The surface that the binder covers is made mostly of loops, with exposed hydrophobic side chains among charged and polar groups. It belongs to a DapH/DapD/GlmU-related protein from Bacteroidota, and the sequence used here may be a single domain of that protein.

The target sequence is: MANSLILAHDHLRSLKLDTHIGSNCLIGVDSIIMPGITIGNHVVVGAGAIVTKNIKSNCIVAGNPAKVIKEGIKLNDKGQLINEII

The starting design, a minibinder of 64 residues, is: SPEFPDGLYRVTITDDDGREWEVEMTGDFLRRLAALPGVRVVLEDGILKIKSDLGITFEIERIN

Backbone model:
Amino acid sequence: MANSLILAHDHLRSLKLDTHIGSNCLIGVDSIIMPGITIGNHVVVGAGAIVTKNIKSNCIVAGNPAKVIKEGIKLNDKGQLINEII
Amino acid sequence: SPEFPDGLYRVTITDDDGREWEVEMTGDFLRRLAALPGVRVVLEDGILKIKSDLGITFEIERIN
């Protein structure tokens, strides 16, 4: 995850909130994932995306704020998209 | 960039639903954020902000 920021502390609430990322995810460069966010399995976070909401499994999100742009995807163990027959 | 010299910043982030976080970021990360497409750096009532076209606001205060 080159130059991505995964935040674990919300200073407004004085809480340390763990961010959880499931299996087989690809987190794009320069993306930000807010504290306390859960990302499911087989998720691609597009480069530069700002994730402010939990992300369900098997999708690609992108943008600021991140929105789902494609569903029904899977990644192999090397983080590569494979044909998305779900 | 003259807006974000090296240092540590407190950043209040408001998403498009009004949810807020307060986090710390370096000047280096803020410069990279400001370079992303779809954002603009503004000064509103003396407060430095980065605003996204899609409704996220970063309110930025240098803390050292």
């Amino acid at each position: 995850m080159a130059n991505s920021l995964i935040l674990a502390h919300d200073h407004l609430r004085s809480l340390k909130l763990d961010t959880h990322i499931g299996s087989n995810c690809l987190i794009g460069v320069d993306s930000i994932i807010m504290p306390g966010i859960t990302i499911g399995n087989h998720v691609v976070v597009g480069a530069g995306a700002i994730v402010t909401k939990n992300i369900k499994s098997n999708c690609i999100v992108a943008g600021n704020p991140a929105k789902v742009i494609k569903e029904g995807i899977k990644l192999n163990d090397k983080g590569q998209l494979i044909n998305e027959i779900i | 960039s003259p807006e974000f010299p090296d240092g540590l910043y407190r950043v209040t982030i408001t998403d498009d639903d009004g949810r807020e976080w307060e986090v710390e970021m370096t000047g280096d990360f803020l410069r990279r954020l400001a370079a992303l497409p779809g954002v603009r750096v503004v000064l509103e009532d003396g407060i430095l902000k980065i605003k996204s076209d899609l409704g996220i606001t970063f309110e930025i205060e240098r803390i050292n």

All structures and binding outcomes here are computed predictions, with no experiment behind them. Each mutant is made from the baseline, meaning the best design so far, and is compared with it. Changes are always in the binder, and target residues are identified as such.

L33, in the binder's first helix, only grazes target I32 and I50. Does L33Q reduce the binder's affinity for the target?

No, it is predicted to raise it, and the mutant becomes the baseline. The glutamine hydrogen-bonds to the backbone of target D30 and rests against target I32. Binder F29 and F58 gain contacts, while L54 and I56 lose some. An amide probably suits this spot because it can engage a backbone group that leucine cannot.

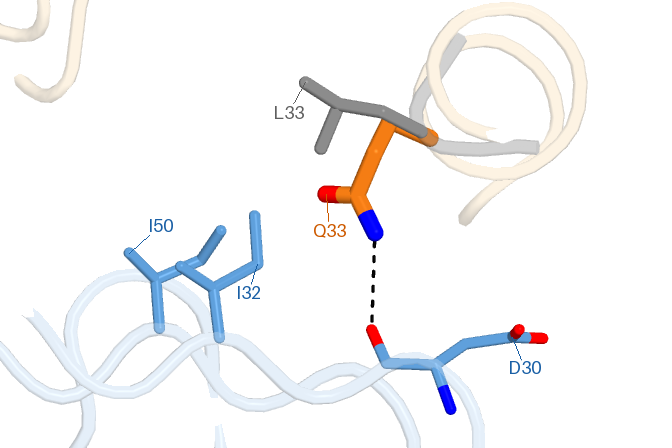
L33Q is shown with the old side chain in gray, the new one in orange and target D30, I32 and I50 in blue. Dashes in these pictures mark polar contacts in a single prediction; a bond that most other predictions lack is treated as absent in the text.

V23, in the binder's second strand, lies against target L7 and P35, and R32, in its helix, meets target N3 and D30. True or false: V23T+R32V strengthens binding?

False; predicted binding gets far weaker, and the mutant cannot be placed on the target with confidence. Threonine brings a hydroxyl to a greasy patch, and valine removes a positive charge near an aspartate. Either or both could be responsible.

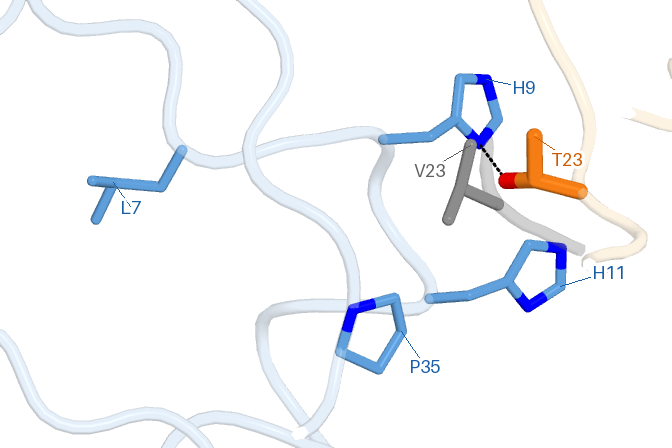
V23T is shown with target L7, H9, H11 and P35.

The binder's helix residue F29 touches target L5, D30 and I32. In terms of binding, is F29R an improvement or a regression?

Neither; it is predicted to perform on par, and the baseline keeps F29. Arginine gives up target L5 and hydrogen-bonds to the backbone of target D30, while binder Q33 loses its own bond there. Binder D15 and D16 gain contacts, so the gains and losses may cancel.

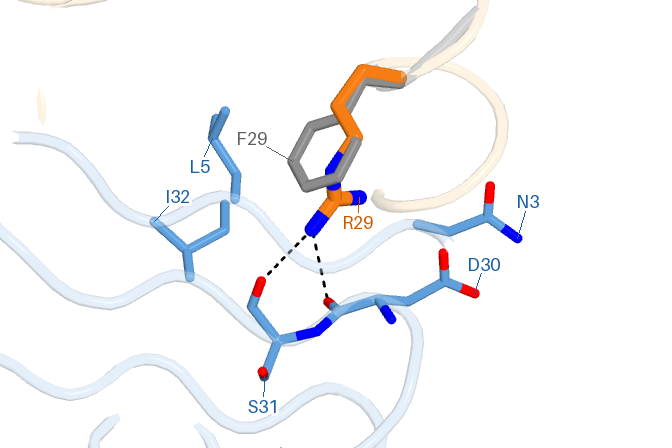
F29R appears beside target L5, D30 and I32.

I56, in the binder's fifth strand, sits against target N64 and P65. So if I introduce I56F, does binding go down?

Yes, predicted binding drops. The ring keeps those partners and also reaches target I50 and T52, so the contacts alone do not explain the result. A rigid aromatic group may be too bulky to settle comfortably here.

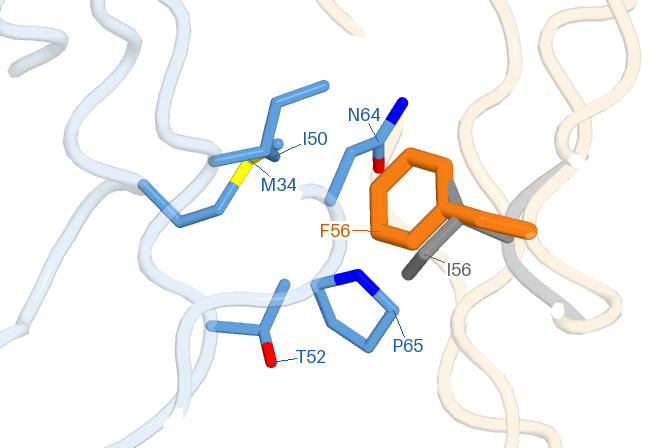
I56F is shown among target I50, T52, N64 and P65.

D17, in a binder loop, forms a salt bridge with target K53, and F29 still lies against target L5, D30 and I32. Does D17L+F29Y hold onto the target as well as the baseline?

No, it is predicted to hold on far less well, and no reliable bound arrangement emerges. Leucine cannot pair with the lysine's charge, and tyrosine adds a hydroxyl near hydrophobic side chains. Both are plausible costs, but this mutant cannot tell them apart.

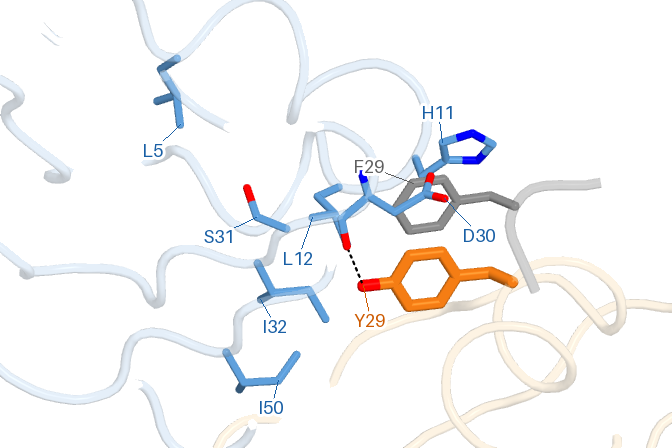
F29Y is shown with target L5, D30, S31 and I32.

W21, in the binder's second strand, covers target M34, P35 and T52, while F58, in the fifth, contacts target I32 and I50. Is W21T+F58Y affinity-enhancing, affinity-reducing or neutral?

It is computed to be affinity-reducing. Threonine does not reach target T52, and tyrosine loses target I50. Binder R19, E20 and E22 also lose hydrogen bonds to the target. Removing the large tryptophan may unsettle that strand, although the effects of the two changes cannot be separated.

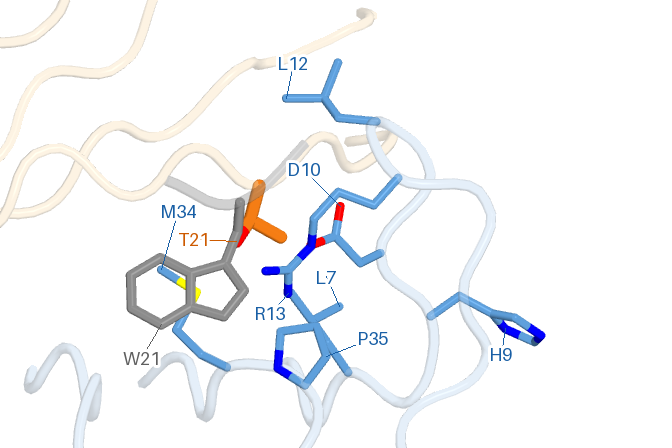
W21T appears with target L7, R13, M34 and P35.

Back in the fifth strand, binder I56 rests on target N64 and P65. Does I56L reduce the binder's affinity?

No, predicted affinity rises, and I56L joins L33Q in the baseline. Leucine keeps both partners and adds target I50. Elsewhere, binder D15 gains a hydrogen bond to target T52, D16 meets target P65 and L54 returns to target N64, while binder E22 and M25 lose contacts. Phenylalanine also reaches target I50 yet fares worse, so the benefit probably comes from leucine's shape, which extends toward that residue without the bulk of a ring.

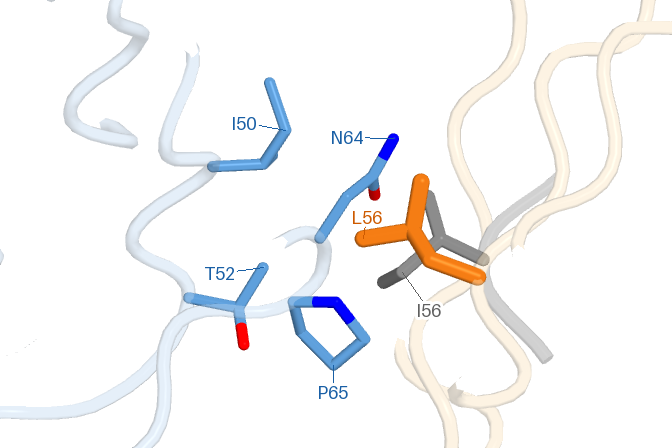
I56L is shown among target I50, T52, N64 and P65.

S52, in the binder's fourth strand, sits against target N64 and hydrogen-bonds to its backbone. True or false: S52D strengthens binding?

False; modelled binding gets far weaker, and the binder's position on the target becomes uncertain. Serine's small hydroxyl can donate a hydrogen bond, which a charged aspartate side chain cannot. The likely cost is a larger, negative group pressed against the target's backbone.

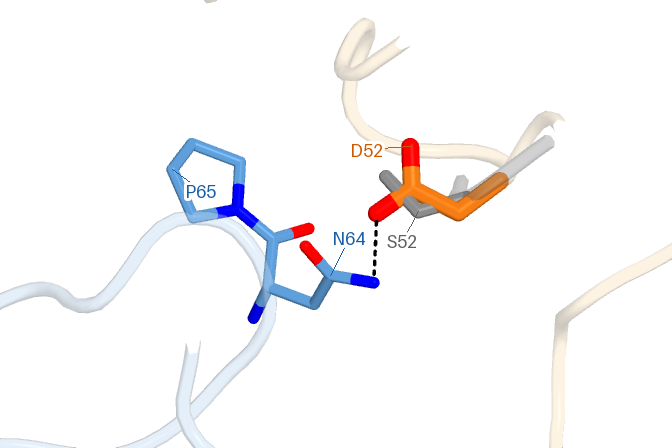
S52D is shown beside target N64 and P65.

The binder's loop residue D16 forms salt bridges with target K53 and K67 and leans on target P65. Is D16Q an improvement or a regression?

It is a large regression in predicted binding. Glutamine only brushes target K67, and neighboring binder D15 loses its hold on target T52. New contacts from binder E20 and E22 to target L12 do not make up for this. A neutral amide is apparently a poor substitute for a negative charge between lysines.

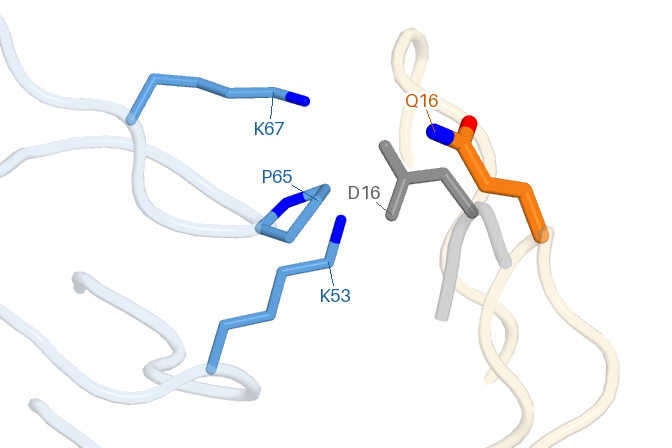
D16Q appears with target K53, P65 and K67.

I13, in the binder's first strand, touches target M34. So if I introduce I13Y, does binding go down?

Yes, it is predicted to drop sharply. Tyrosine keeps target M34 and reaches target T52, but binder D15 loses its hydrogen bond to that threonine. Binder D16 and L54 also lose contacts, while M25 and F58 gain some. The longer side chain may crowd the space that the binder's acidic loop needs.

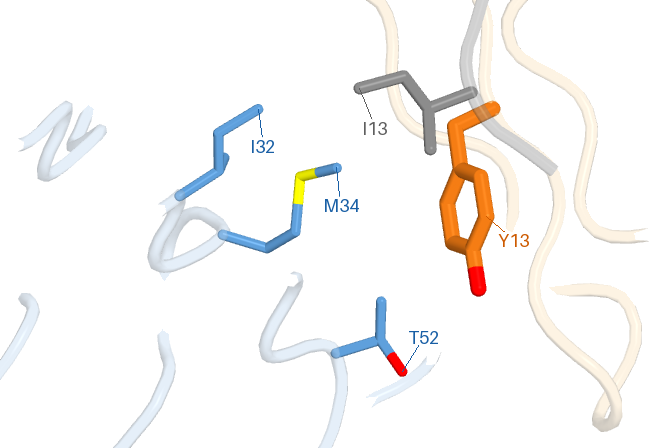
I13Y is shown with target I32, M34 and T52.

Binder D16 still pairs with target K53 and K67, next to target P65. Does D16L hold onto the target as well as the baseline?

No, it is expected to hold on far less well. Leucine makes no lasting contact with the target, binder D15 again lets go of target T52, and binder L54 leaves target N64. Leucine is branched much like aspartate but has no charge or polar atoms, which suggests that shape alone is not enough here.

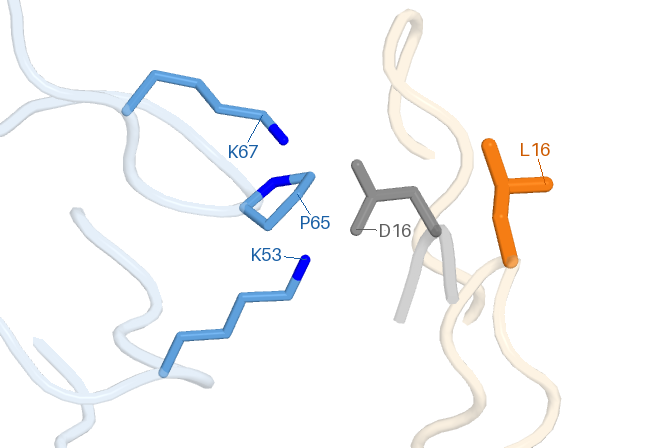
D16L is shown near target K53, P65 and K67.

L54, in a binder loop, lies against target N64, while F58, in the fifth strand, now only skims target I32 and I50. Is L54Q+F58M affinity-enhancing, affinity-reducing or neutral?

It is predicted to be affinity-enhancing, and both changes enter the baseline alongside L33Q and I56L. Methionine settles onto target I50, while glutamine makes only glancing contact with target N64 and P65. A flexible methionine may fit the isoleucine better than a flat ring does, and a polar group may suit the edge of the interface. Neither change is tested alone, so the credit stays with the pair.

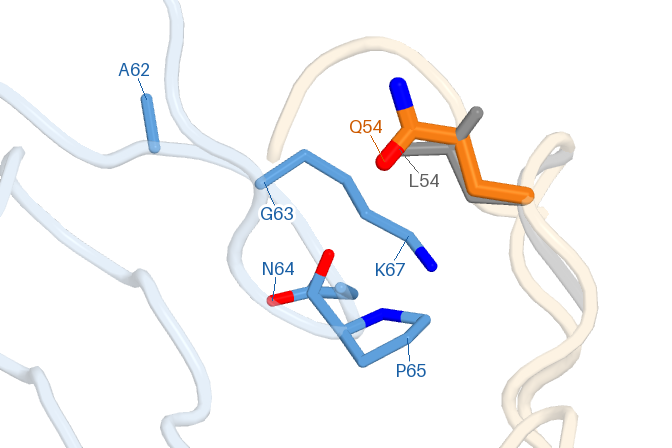
L54Q appears with target G63, N64, P65 and K67.

D15, in the binder's first strand, rests on target T52, hydrogen-bonds to it and forms a salt bridge with target K53. Does D15E reduce the binder's affinity?

Yes, it reduces predicted affinity. Glutamate keeps those interactions and adds target P65, and binder R19 and E22 gain contacts too. Next door, however, binder D16 loses its salt bridges and its contact with target P65. The charge is the same, so the extra length probably displaces that neighbor.

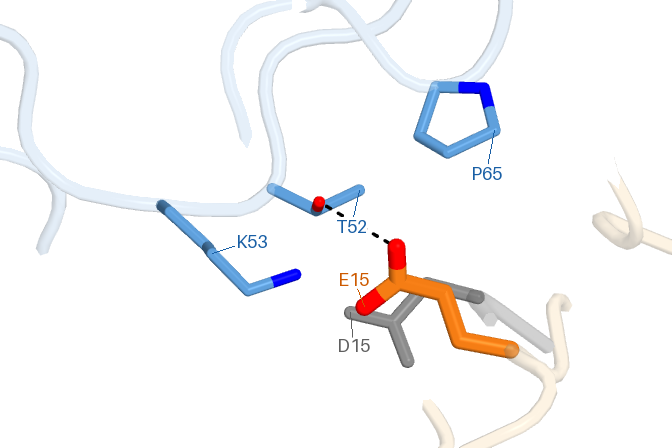
D15E is shown with target T52, K53 and P65.

In this baseline, binder D16 bridges target K53 and K67 and touches target P65 as before. True or false: D16Y strengthens binding?

False; predicted binding gets weaker. Tyrosine stays against target P65 and hydrogen-bonds to both lysines, and binder E22 gains bonds to target H11 and L12. Neutral hydrogen bonds seem to replace only part of what the salt bridges provide, which may be why the loss is milder than with glutamine or leucine.

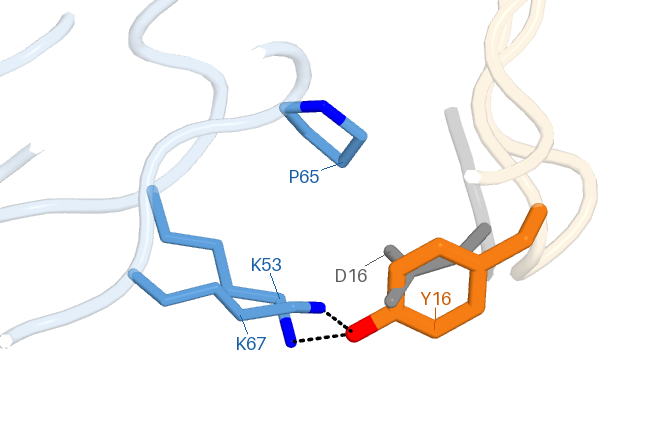
D16Y appears beside target K53, P65 and K67.

Alanine would trim binder D16 to a methyl group, removing the carboxylate that faces target K53 and K67. So if I introduce D16A, does binding go down?

Yes, computed binding drops steeply. Alanine finds no steady partner, and binder D15 comes away from target T52, although binder R19 gains a bond to that residue's backbone. Since a small side chain also fares badly, lost attraction to the lysines is a likelier explanation at this position than crowding.

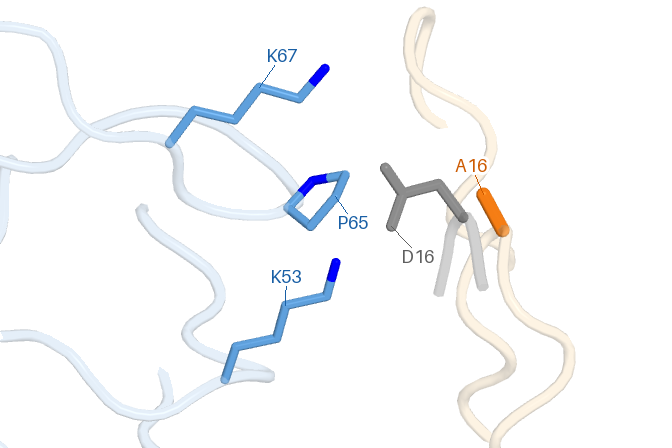
D16A is shown with target K53, P65 and K67.

Binder F29 still meets target L5, D30 and I32, now in a baseline that also carries L54Q, I56L and F58M. In this setting, is F29R an improvement or a regression?

Neither; predicted binding is again about the same, and F29 stays. Arginine forms a salt bridge with target D30 and hydrogen-bonds to its backbone, but leaves target L5 and I32. Binder Q33 loses its bond to target D30, and binder M58 slips off target I50. The polar gains appear to balance these losses.

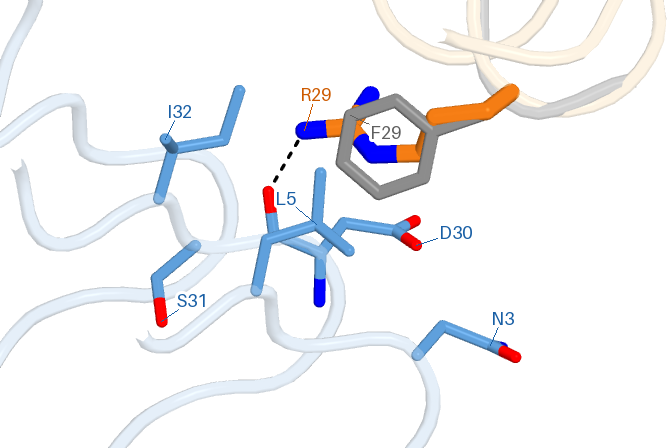
F29R is shown among target N3, L5, D30, S31 and I32.

R32, in the binder's helix, lies along target D30 and forms a salt bridge with it. Does R32L hold onto the target as well as the baseline?

No, it is predicted to hold on less well. Leucine still touches target D30 but cannot pair with its charge, and a new bond from binder R19 to the backbone of target T52 does not compensate. The missing salt bridge is the likely cause. This fits the poor showing of V23T+R32V, though it does not clear V23T.

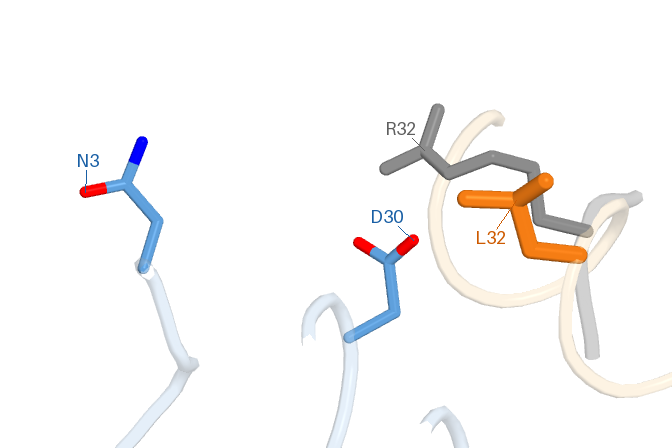
R32L appears with target N3 and D30.

Binder D16 sits by target P65, with its charge shared between target K53 and K67. Is D16W affinity-enhancing, affinity-reducing or neutral?

It is modelled as strongly affinity-reducing. Despite its size, tryptophan only grazes target K53 and P65, and the salt bridges are gone. Binder M58 loses target I50, while binder R19 and E22 gain hydrogen bonds. An aromatic ring by itself seems to offer little here, so tyrosine's milder loss probably owes something to its hydroxyl.

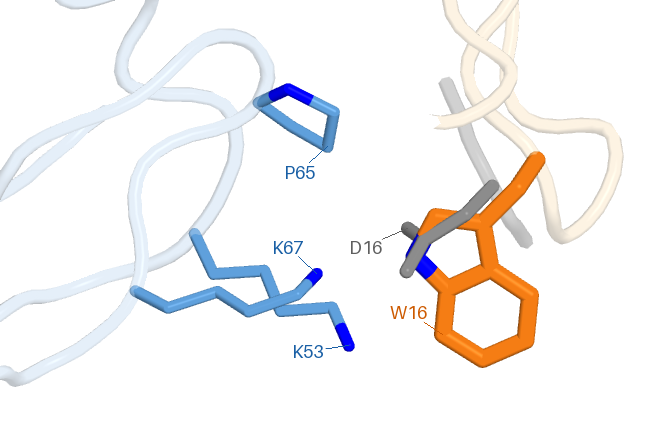
D16W is shown near target K53, P65 and K67.

Which design comes out best overall?

It is the one carrying L33Q+L54Q+I56L+F58M. It is predicted to bind far better than the start, and its interface is modelled with confidence.

Its sequence is: SPEFPDGLYRVTITDDDGREWEVEMTGDFLRRQAALPGVRVVLEDGILKIKSDQGLTMEIERIN

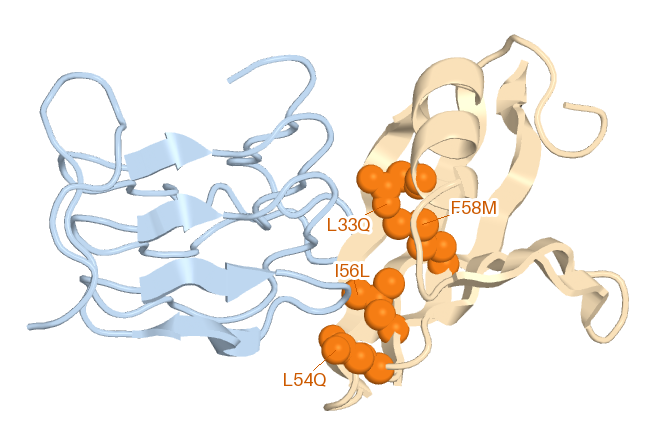
The final complex is shown with the target in pale blue, the binder in pale orange and the side chains that differ from the start as orange spheres.

What, then, does this target want from a binder?

The predictions favor an acidic stretch, binder D15, D16 and D17, facing target K53 and K67. The evidence is strongest for aspartate at 16, where every replacement tried does worse, and even lengthening D15 to glutamate is costly. Around target D30, they favor a positive arginine at binder position 32 and a glutamine at 33 that can reach the backbone. Position 29 accepts phenylalanine or arginine about equally.

Near target I50, N64 and P65, the predictions favor leucine at binder position 56, with methionine at 58 and glutamine at 54 supported as a pair, and a small hydroxyl at 52. The best design also keeps hydrophobic I13, W21 and V23 over target L7, M34 and P35, though W21 and V23 are varied only alongside other changes. The things to avoid are aromatic bulk at 13 or 56, a negative charge at 52 and the loss of charge at 16 or 32. A side chain that touches more of the target can still lower predicted binding, especially when its neighbors lose their own contacts.